# Fitting a minibinder to an acidic helical face

A single glutamate stands out on this target, a DUF2508 family protein from Lachnospiraceae. It lies against one helix of our 85-residue starting minibinder while forming salt bridges to another. All structures here are predicted, and every verdict on binding is calculated from them rather than measured.

The target: MLTADDFLEETMAARVSQILEGDDRQAQELYGKQEAFIQGMEPDRKVQFEELIEDMIMWGARQCHLVYKAAFLDGLRLGHKAF

The starting binder: MSKRRFIALLLMALIAKLDKVADKNDDPKKLVKAVEKLVKEAKEAAKELGYDLSDEDLKRIKRRLKKYLARKAIKKGIPTSAFLS

A model of the two together, with the target as the first chain:
Amino acid sequence: MLTADDFLEETMAARVSQILEGDDRQAQELYGKQEAFIQGMEPDRKVQFEELIEDMIMWGARQCHLVYKAAFLDGLRLGHKAF
Amino acid sequence: MSKRRFIALLLMALIAKLDKVADKNDDPKKLVKAVEKLVKEAKEAAKELGYDLSDEDLKRIKRRLKKYLARKAIKKGIPTSAFLS
């Protein structure tokens, strides 16, 4: 069953994803380097490296979600006081 | 966004959904079926977002979800062989 908290979490996650999807030349360069390393790896190392990359991306996304939520709530508190 | 980054973010979302199912049910057969269902739904959702997940991509996602279940099962004292076959 979808709760109000579940809906809010999904809405914030979608918003964070939109913000992070903006053009980022540095990220595109990083992706190219990652793919180049993967192409040269033996199968066992390739699997381990791919999992490490996935874990790092997931960790970063969780941190972005935490920061967004905190900043959003801080913004509501400031907006309430100013108006 | 790169396909690899998309798959990682998709994994994060799928793990979150799977965690909720696993909190309510310890039956390995039901959890494996939940993985299969989630992977099927993820393929359709990805296609709507412009990402065509290959069979290899889906296999990798499925493997990561089963590894997650195995780690969660260890913490609960449930045999892991049900998720690794």

That glutamate is target Glu54, and its neighbours include the acidic Glu50, Glu51 and Asp55 and the hydrophobic Ile57 and Met58. The binder meets this face mainly with its first and third helices. Each trial mutates the parent, meaning the best design so far, and is judged against it.

## 1. Position 12

Binder Met12 rests on target Met58 and Ala61. Can we change methionine 12 to tyrosine without losing binding?

Yes, predicted binding holds steady, and the parent stays. The ring reaches target Ala13, Ala61, Arg62 and His65, hydrogen bonding to the histidine. It also leaves Met58, which may offset those gains.

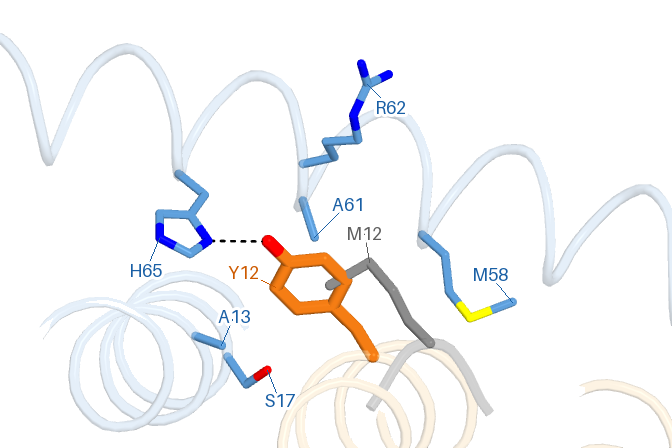
Methionine 12 to tyrosine near target Met58, Ala61 and His65, with the old side chain gray, the new one orange and target residues blue. Here and below, any dashes link polar atoms that lie close in one sampled model; the text goes by what most predictions agree on, which may be fewer bonds.

## 2. Positions 5, 9 and 15

Binder Arg5 hydrogen bonds to target Tyr31, Arg5 and Leu9 both touch target Ile57, and binder Ile15 grazes target Met58. In the model, do arginine 5 to phenylalanine, leucine 9 to alanine and isoleucine 15 to leucine tighten or loosen the complex?

They loosen it, and the parent stays. No reliable binding mode emerges. Losing a hydrogen bond donor and shrinking a hydrophobic contact are both plausible causes, but this trial cannot separate them.

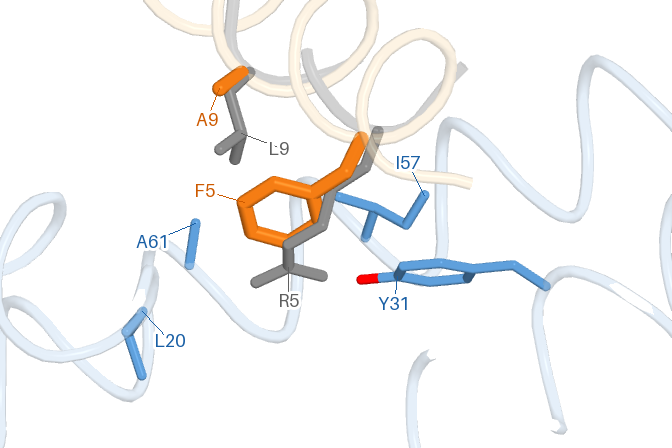
Arginine 5 to phenylalanine and leucine 9 to alanine, overlaid on the earlier pose near target Tyr31 and Ile57.

## 3. Positions 12, 16 and 20

Binder Met12 still sits on target Met58 and Ala61, Ala16 has no lasting contact, and Lys20 pairs with target Asp6. Do methionine 12 to tyrosine, alanine 16 to valine and lysine 20 to arginine help, or are they a liability?

They improve predicted binding, and this becomes the parent. Tyr12 bonds to target His65 while keeping Met58, and Val16 meets target Glu9 and Ala13. Arg20 retains the salt bridge and lies along target Glu9 and Glu10. Since tyrosine alone is neutral, the gain probably needs at least one of its companions.

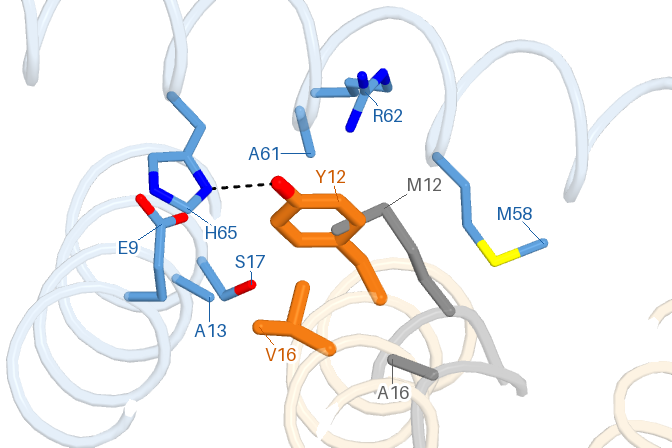
Methionine 12 to tyrosine and alanine 16 to valine beside target Glu9, Ala13, Met58 and His65.

## 4. Positions 4 and 6

Binder Arg4 bridges target Glu35 and Glu50, while binder Phe6 leans on target Glu21. What do arginine 4 to lysine and phenylalanine 6 to tyrosine do to the interaction?

Nothing notable in the prediction, so neither is kept. Lys4 pairs with Glu50 alone, and Tyr6 still touches Glu21. The Glu35 bridge seems dispensable in this pairing.

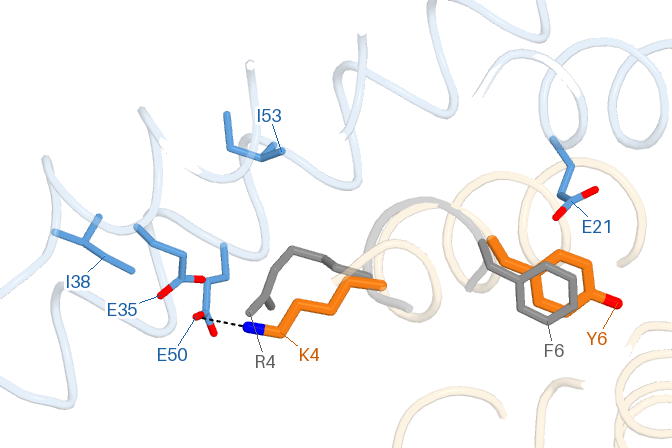
Arginine 4 to lysine and phenylalanine 6 to tyrosine with target Glu21, Glu35 and Glu50.

## 5. Position 6

Binder Phe6 touches only target Glu21. Is phenylalanine 6 to leucine safe to order?

Yes, binding is expected to hold, though the parent stays. Leu6 makes no persistent contact, suggesting that the ring contributes little.

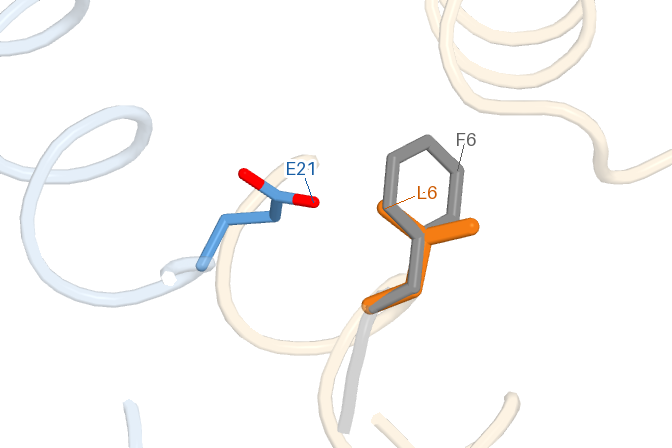
Phenylalanine 6 to leucine beside target Glu21.

## 6. Positions 8 and 11

Binder Ala8 nestles against target Glu54 and Ile57, and binder Leu11 against target Met58. Do alanine 8 to arginine and leucine 11 to arginine tighten or loosen the modelled complex?

They loosen it severely and are discarded. The model finds no convincing placement for the binder. Positive charge looks attractive near Glu54, but an arginine may simply not fit where an alanine sits so close. Neither mutation is tested alone.

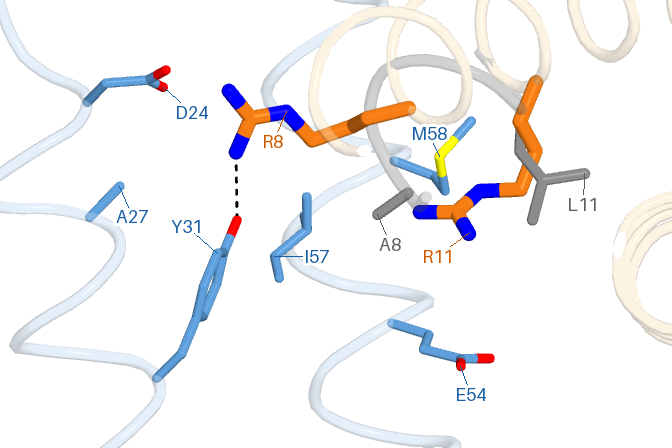
Alanine 8 to arginine and leucine 11 to arginine near target Glu54, Ile57 and Met58.

## 7. Position 12

Binder Tyr12 spans target Ala13, Met58, Ala61 and Arg62, and hydrogen bonds to His65. Is tyrosine 12 to glutamate an improvement or a liability?

It is a major predicted liability, and the parent stays. The complex no longer takes a dependable shape. Methionine and tyrosine can both cover this partly hydrophobic patch, whereas glutamate probably pays heavily to bury its charge, even with Arg62 nearby.

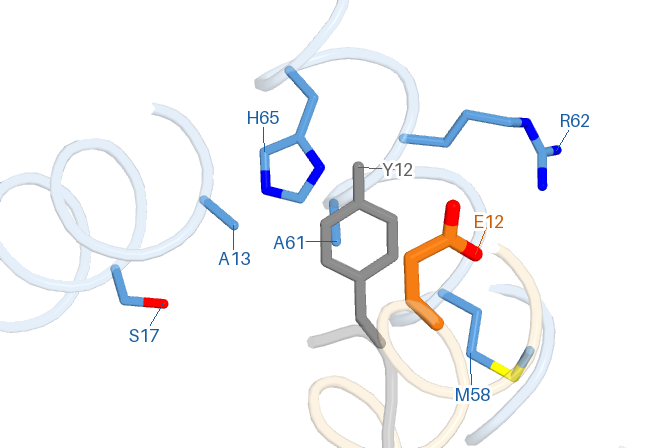
Tyrosine 12 to glutamate among target Ala13, Met58, Ala61, Arg62 and His65.

## 8. Position 60

Binder Arg60, on the third helix, forms a salt bridge with target Glu54. How does arginine 60 to threonine affect the interaction?

The modelled interaction holds, and the parent stays. Thr60 loses touch with the target, but binder Arg63 picks up target Glu51, perhaps compensating.

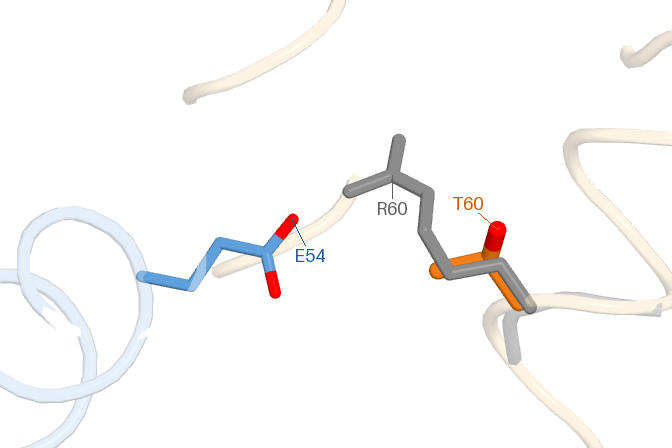
Arginine 60 to threonine beside target Glu54.

## 9. Positions 5, 12 and 20

Binder Arg5 hydrogen bonds to target Tyr31 and the Leu20 backbone, Tyr12 bonds to target His65, and Arg20 pairs with target Asp6. Can we make arginine 5 to phenylalanine, tyrosine 12 to isoleucine and arginine 20 to lysine without losing binding?

No, predicted binding drops sharply, and the parent stays. No trustworthy pose remains. The starting design accommodates Lys20, so suspicion falls on the other mutations, both of which remove hydrogen bonding groups.

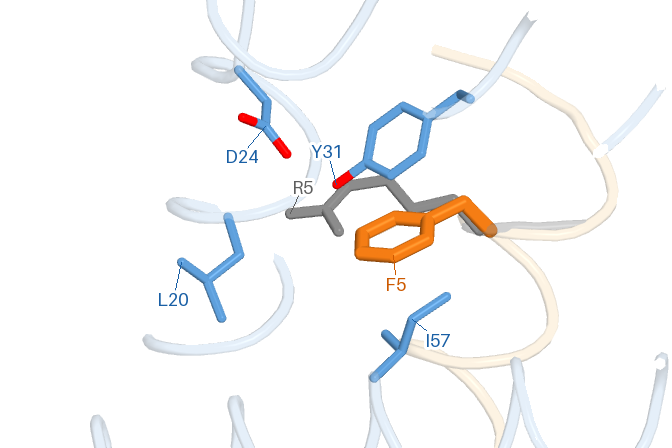
Arginine 5 to phenylalanine, overlaid on the earlier pose near target Leu20, Tyr31 and Ile57.

## 10. Positions 9 and 20

Binder Leu9 fits among target Ser17, Leu20, Glu21 and Ile57, while binder Arg20 lies along target Asp6, Glu9 and Glu10. In the model, do leucine 9 to alanine and arginine 20 to lysine tighten or loosen the complex?

They loosen it greatly and are dropped. Again the binder's placement is uncertain. Lysine preserves the charge, so the likelier cause is a gap left by alanine between target Leu20 and Ile57, although that mutation is not isolated.

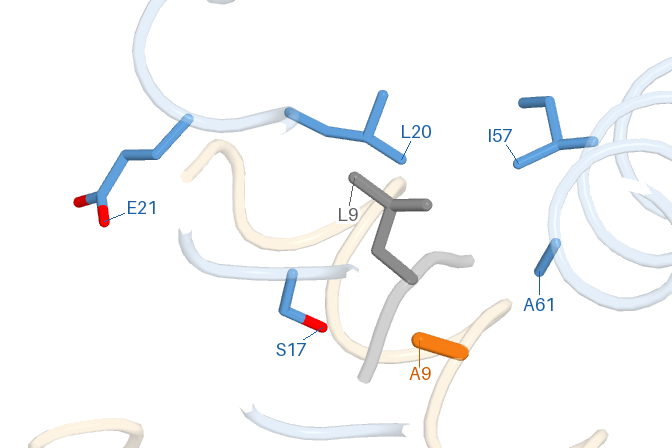
Leucine 9 to alanine among target Ser17, Leu20, Glu21 and Ile57.

## 11. Position 13

Binder Ala13 only brushes the target's Ala13, Ala14 and Ser17. Does alanine 13 to glutamate help or hurt?

It improves predicted binding and joins the parent. Glu13 hydrogen bonds to target Ser17, while the bond from the binder's Leu9 backbone to that serine disappears. A carboxylate may be the better partner for the hydroxyl, even on an acidic target.

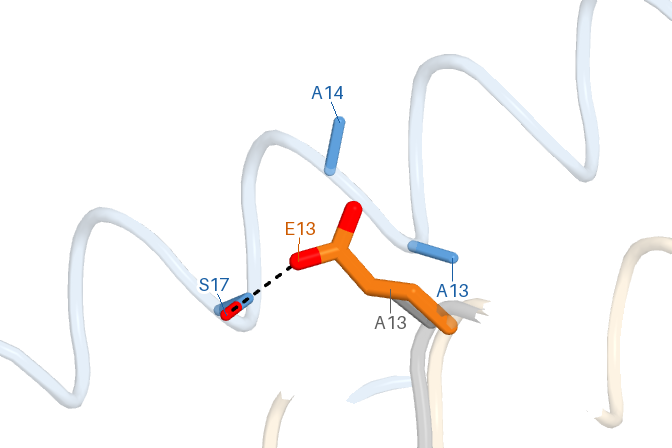
Alanine 13 to glutamate near target Ala13, Ala14 and Ser17.

## 12. Position 5

Binder Arg5 touches target Ile57 and hydrogen bonds to target Tyr31 and the Leu20 backbone. What does arginine 5 to lysine do to the interaction?

It tightens the predicted interaction and is carried forward. Lys5 gives up Tyr31 but bonds to the backbones of target Leu20 and Gly22 and forms a salt bridge with Asp23. Its compact charged tip appears to suit this loop better than arginine's broad one.

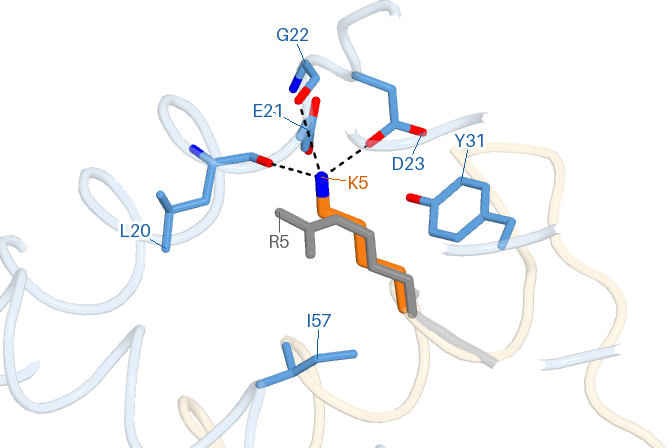
Arginine 5 to lysine beside target Leu20, Gly22, Asp23 and Tyr31.

## 13. Position 20

Binder Arg20 pairs with target Asp6 and touches Glu9. Can we order arginine 20 to tyrosine without worry?

No, binding is predicted to drop, so arginine stays. Tyr20 contacts target Met1, Leu2 and Asp6 and bonds to the Met1 backbone. These contacts apparently cannot replace a salt bridge in such acidic surroundings.

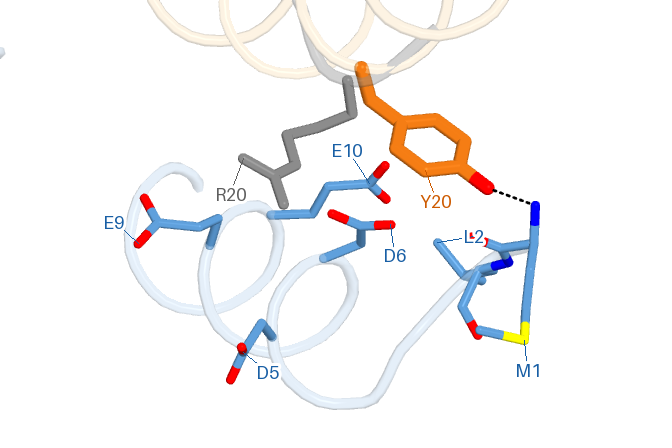
Arginine 20 to tyrosine near target Met1, Leu2, Asp6 and Glu9.

## 14. Position 63

Binder Arg63 forms a salt bridge with target Glu51. Does arginine 63 to tyrosine tighten or loosen the modelled complex?

Neither, and the parent stays. Tyr63 finds no stable partner, so the lost bridge seems to be worth little.

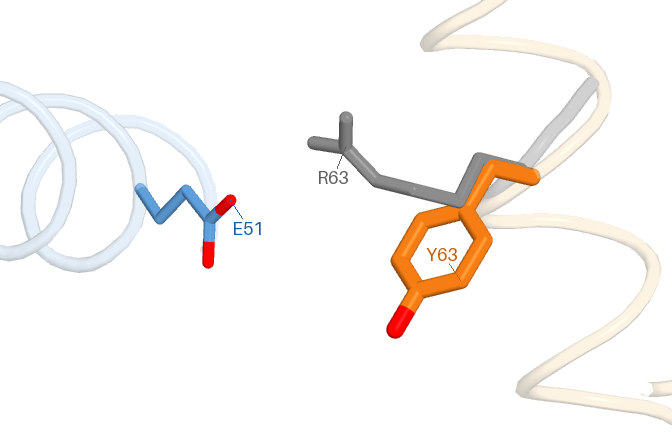
Arginine 63 to tyrosine beside target Glu51.

## 15. Positions 11 and 49

Binder Leu11 rests on target Met58, while Leu49, on the second helix, has no regular contact. Are leucine 11 to lysine and leucine 49 to lysine a benefit or a liability?

Together they improve predicted binding, giving a new parent. Lys11 keeps Met58 and pairs with target Glu54, which binder Arg64 releases. Lys49 reaches target Glu21, and binder Lys5 bonds to target Tyr31. Either mutation could drive the gain. Position 11 evidently tolerates positive charge, which points toward Arg8 as the trouble in trial 6.

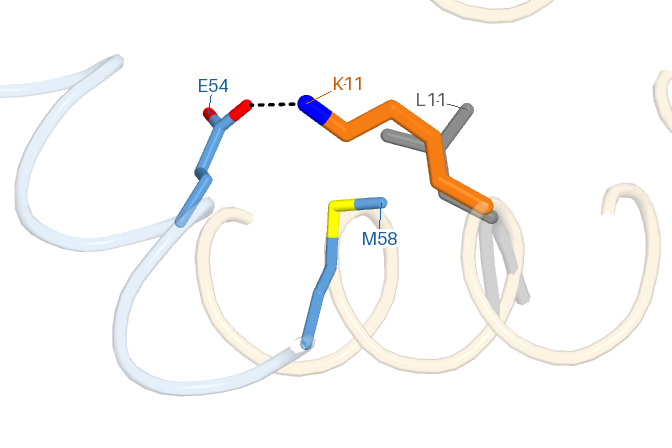
Leucine 11 to lysine beside target Glu54 and Met58.

## 16. Position 60

Binder Arg60 now bridges target Glu51 and Glu54. What does arginine 60 to asparagine do to the interaction?

The predicted interaction holds, and the parent stays. Asn60 only skims Glu54, and binder Arg63 and Arg64 lose their salt bridges too. The contacts do not explain why this costs so little.

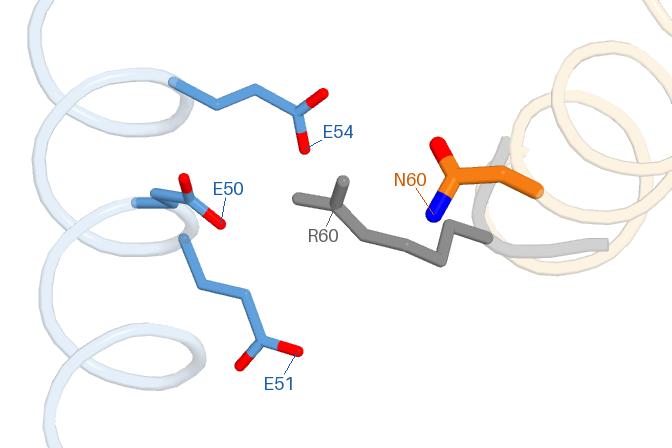
Arginine 60 to asparagine near target Glu50, Glu51 and Glu54.

## What this target wants

The best design comes from trial 15: MSKRKFIALLKYELIVKLDRVADKNDDPKKLVKAVEKLVKEAKEAAKEKGYDLSDEDLKRIKRRLKKYLARKAIKKGIPTSAFLS

It carries Lys5, Lys11, Tyr12, Glu13, Val16, Arg20 and Lys49. Its interface is confidently modelled, and its predicted binding is far better than the starting design's.

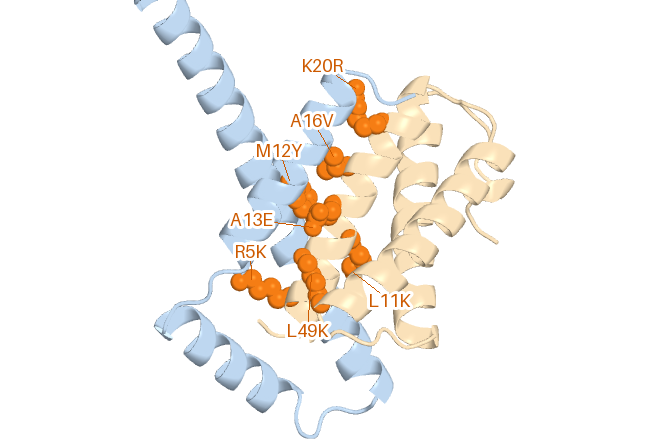
The final complex, with the target pale blue, the binder pale orange and side chains that differ from the start as orange spheres.

The predictions favor an interface carried by the binder's first helix. Its centre appears to want a small residue at 8, leucine at 9 against target Leu20 and Ile57, and a large uncharged residue at 12, with tyrosine reaching target His65. Valine at 16 extends that surface, though it is only tested in combination.

Around this centre, the models favor lysine at 5 for the target's Gly22–Asp23 loop, glutamate at 13 for target Ser17, and positive charge at 20 for target Asp6. Lysines at 11 and 49, tested as a pair, meet target Glu54 and Glu21. Binder positions 6, 60 and 63 are forgiving.

The predictions argue against glutamate at 12 and tyrosine at 20. They also warn against phenylalanine at 5, arginine at 8, alanine at 9 and isoleucine at 12, although each of these appears only alongside other mutations.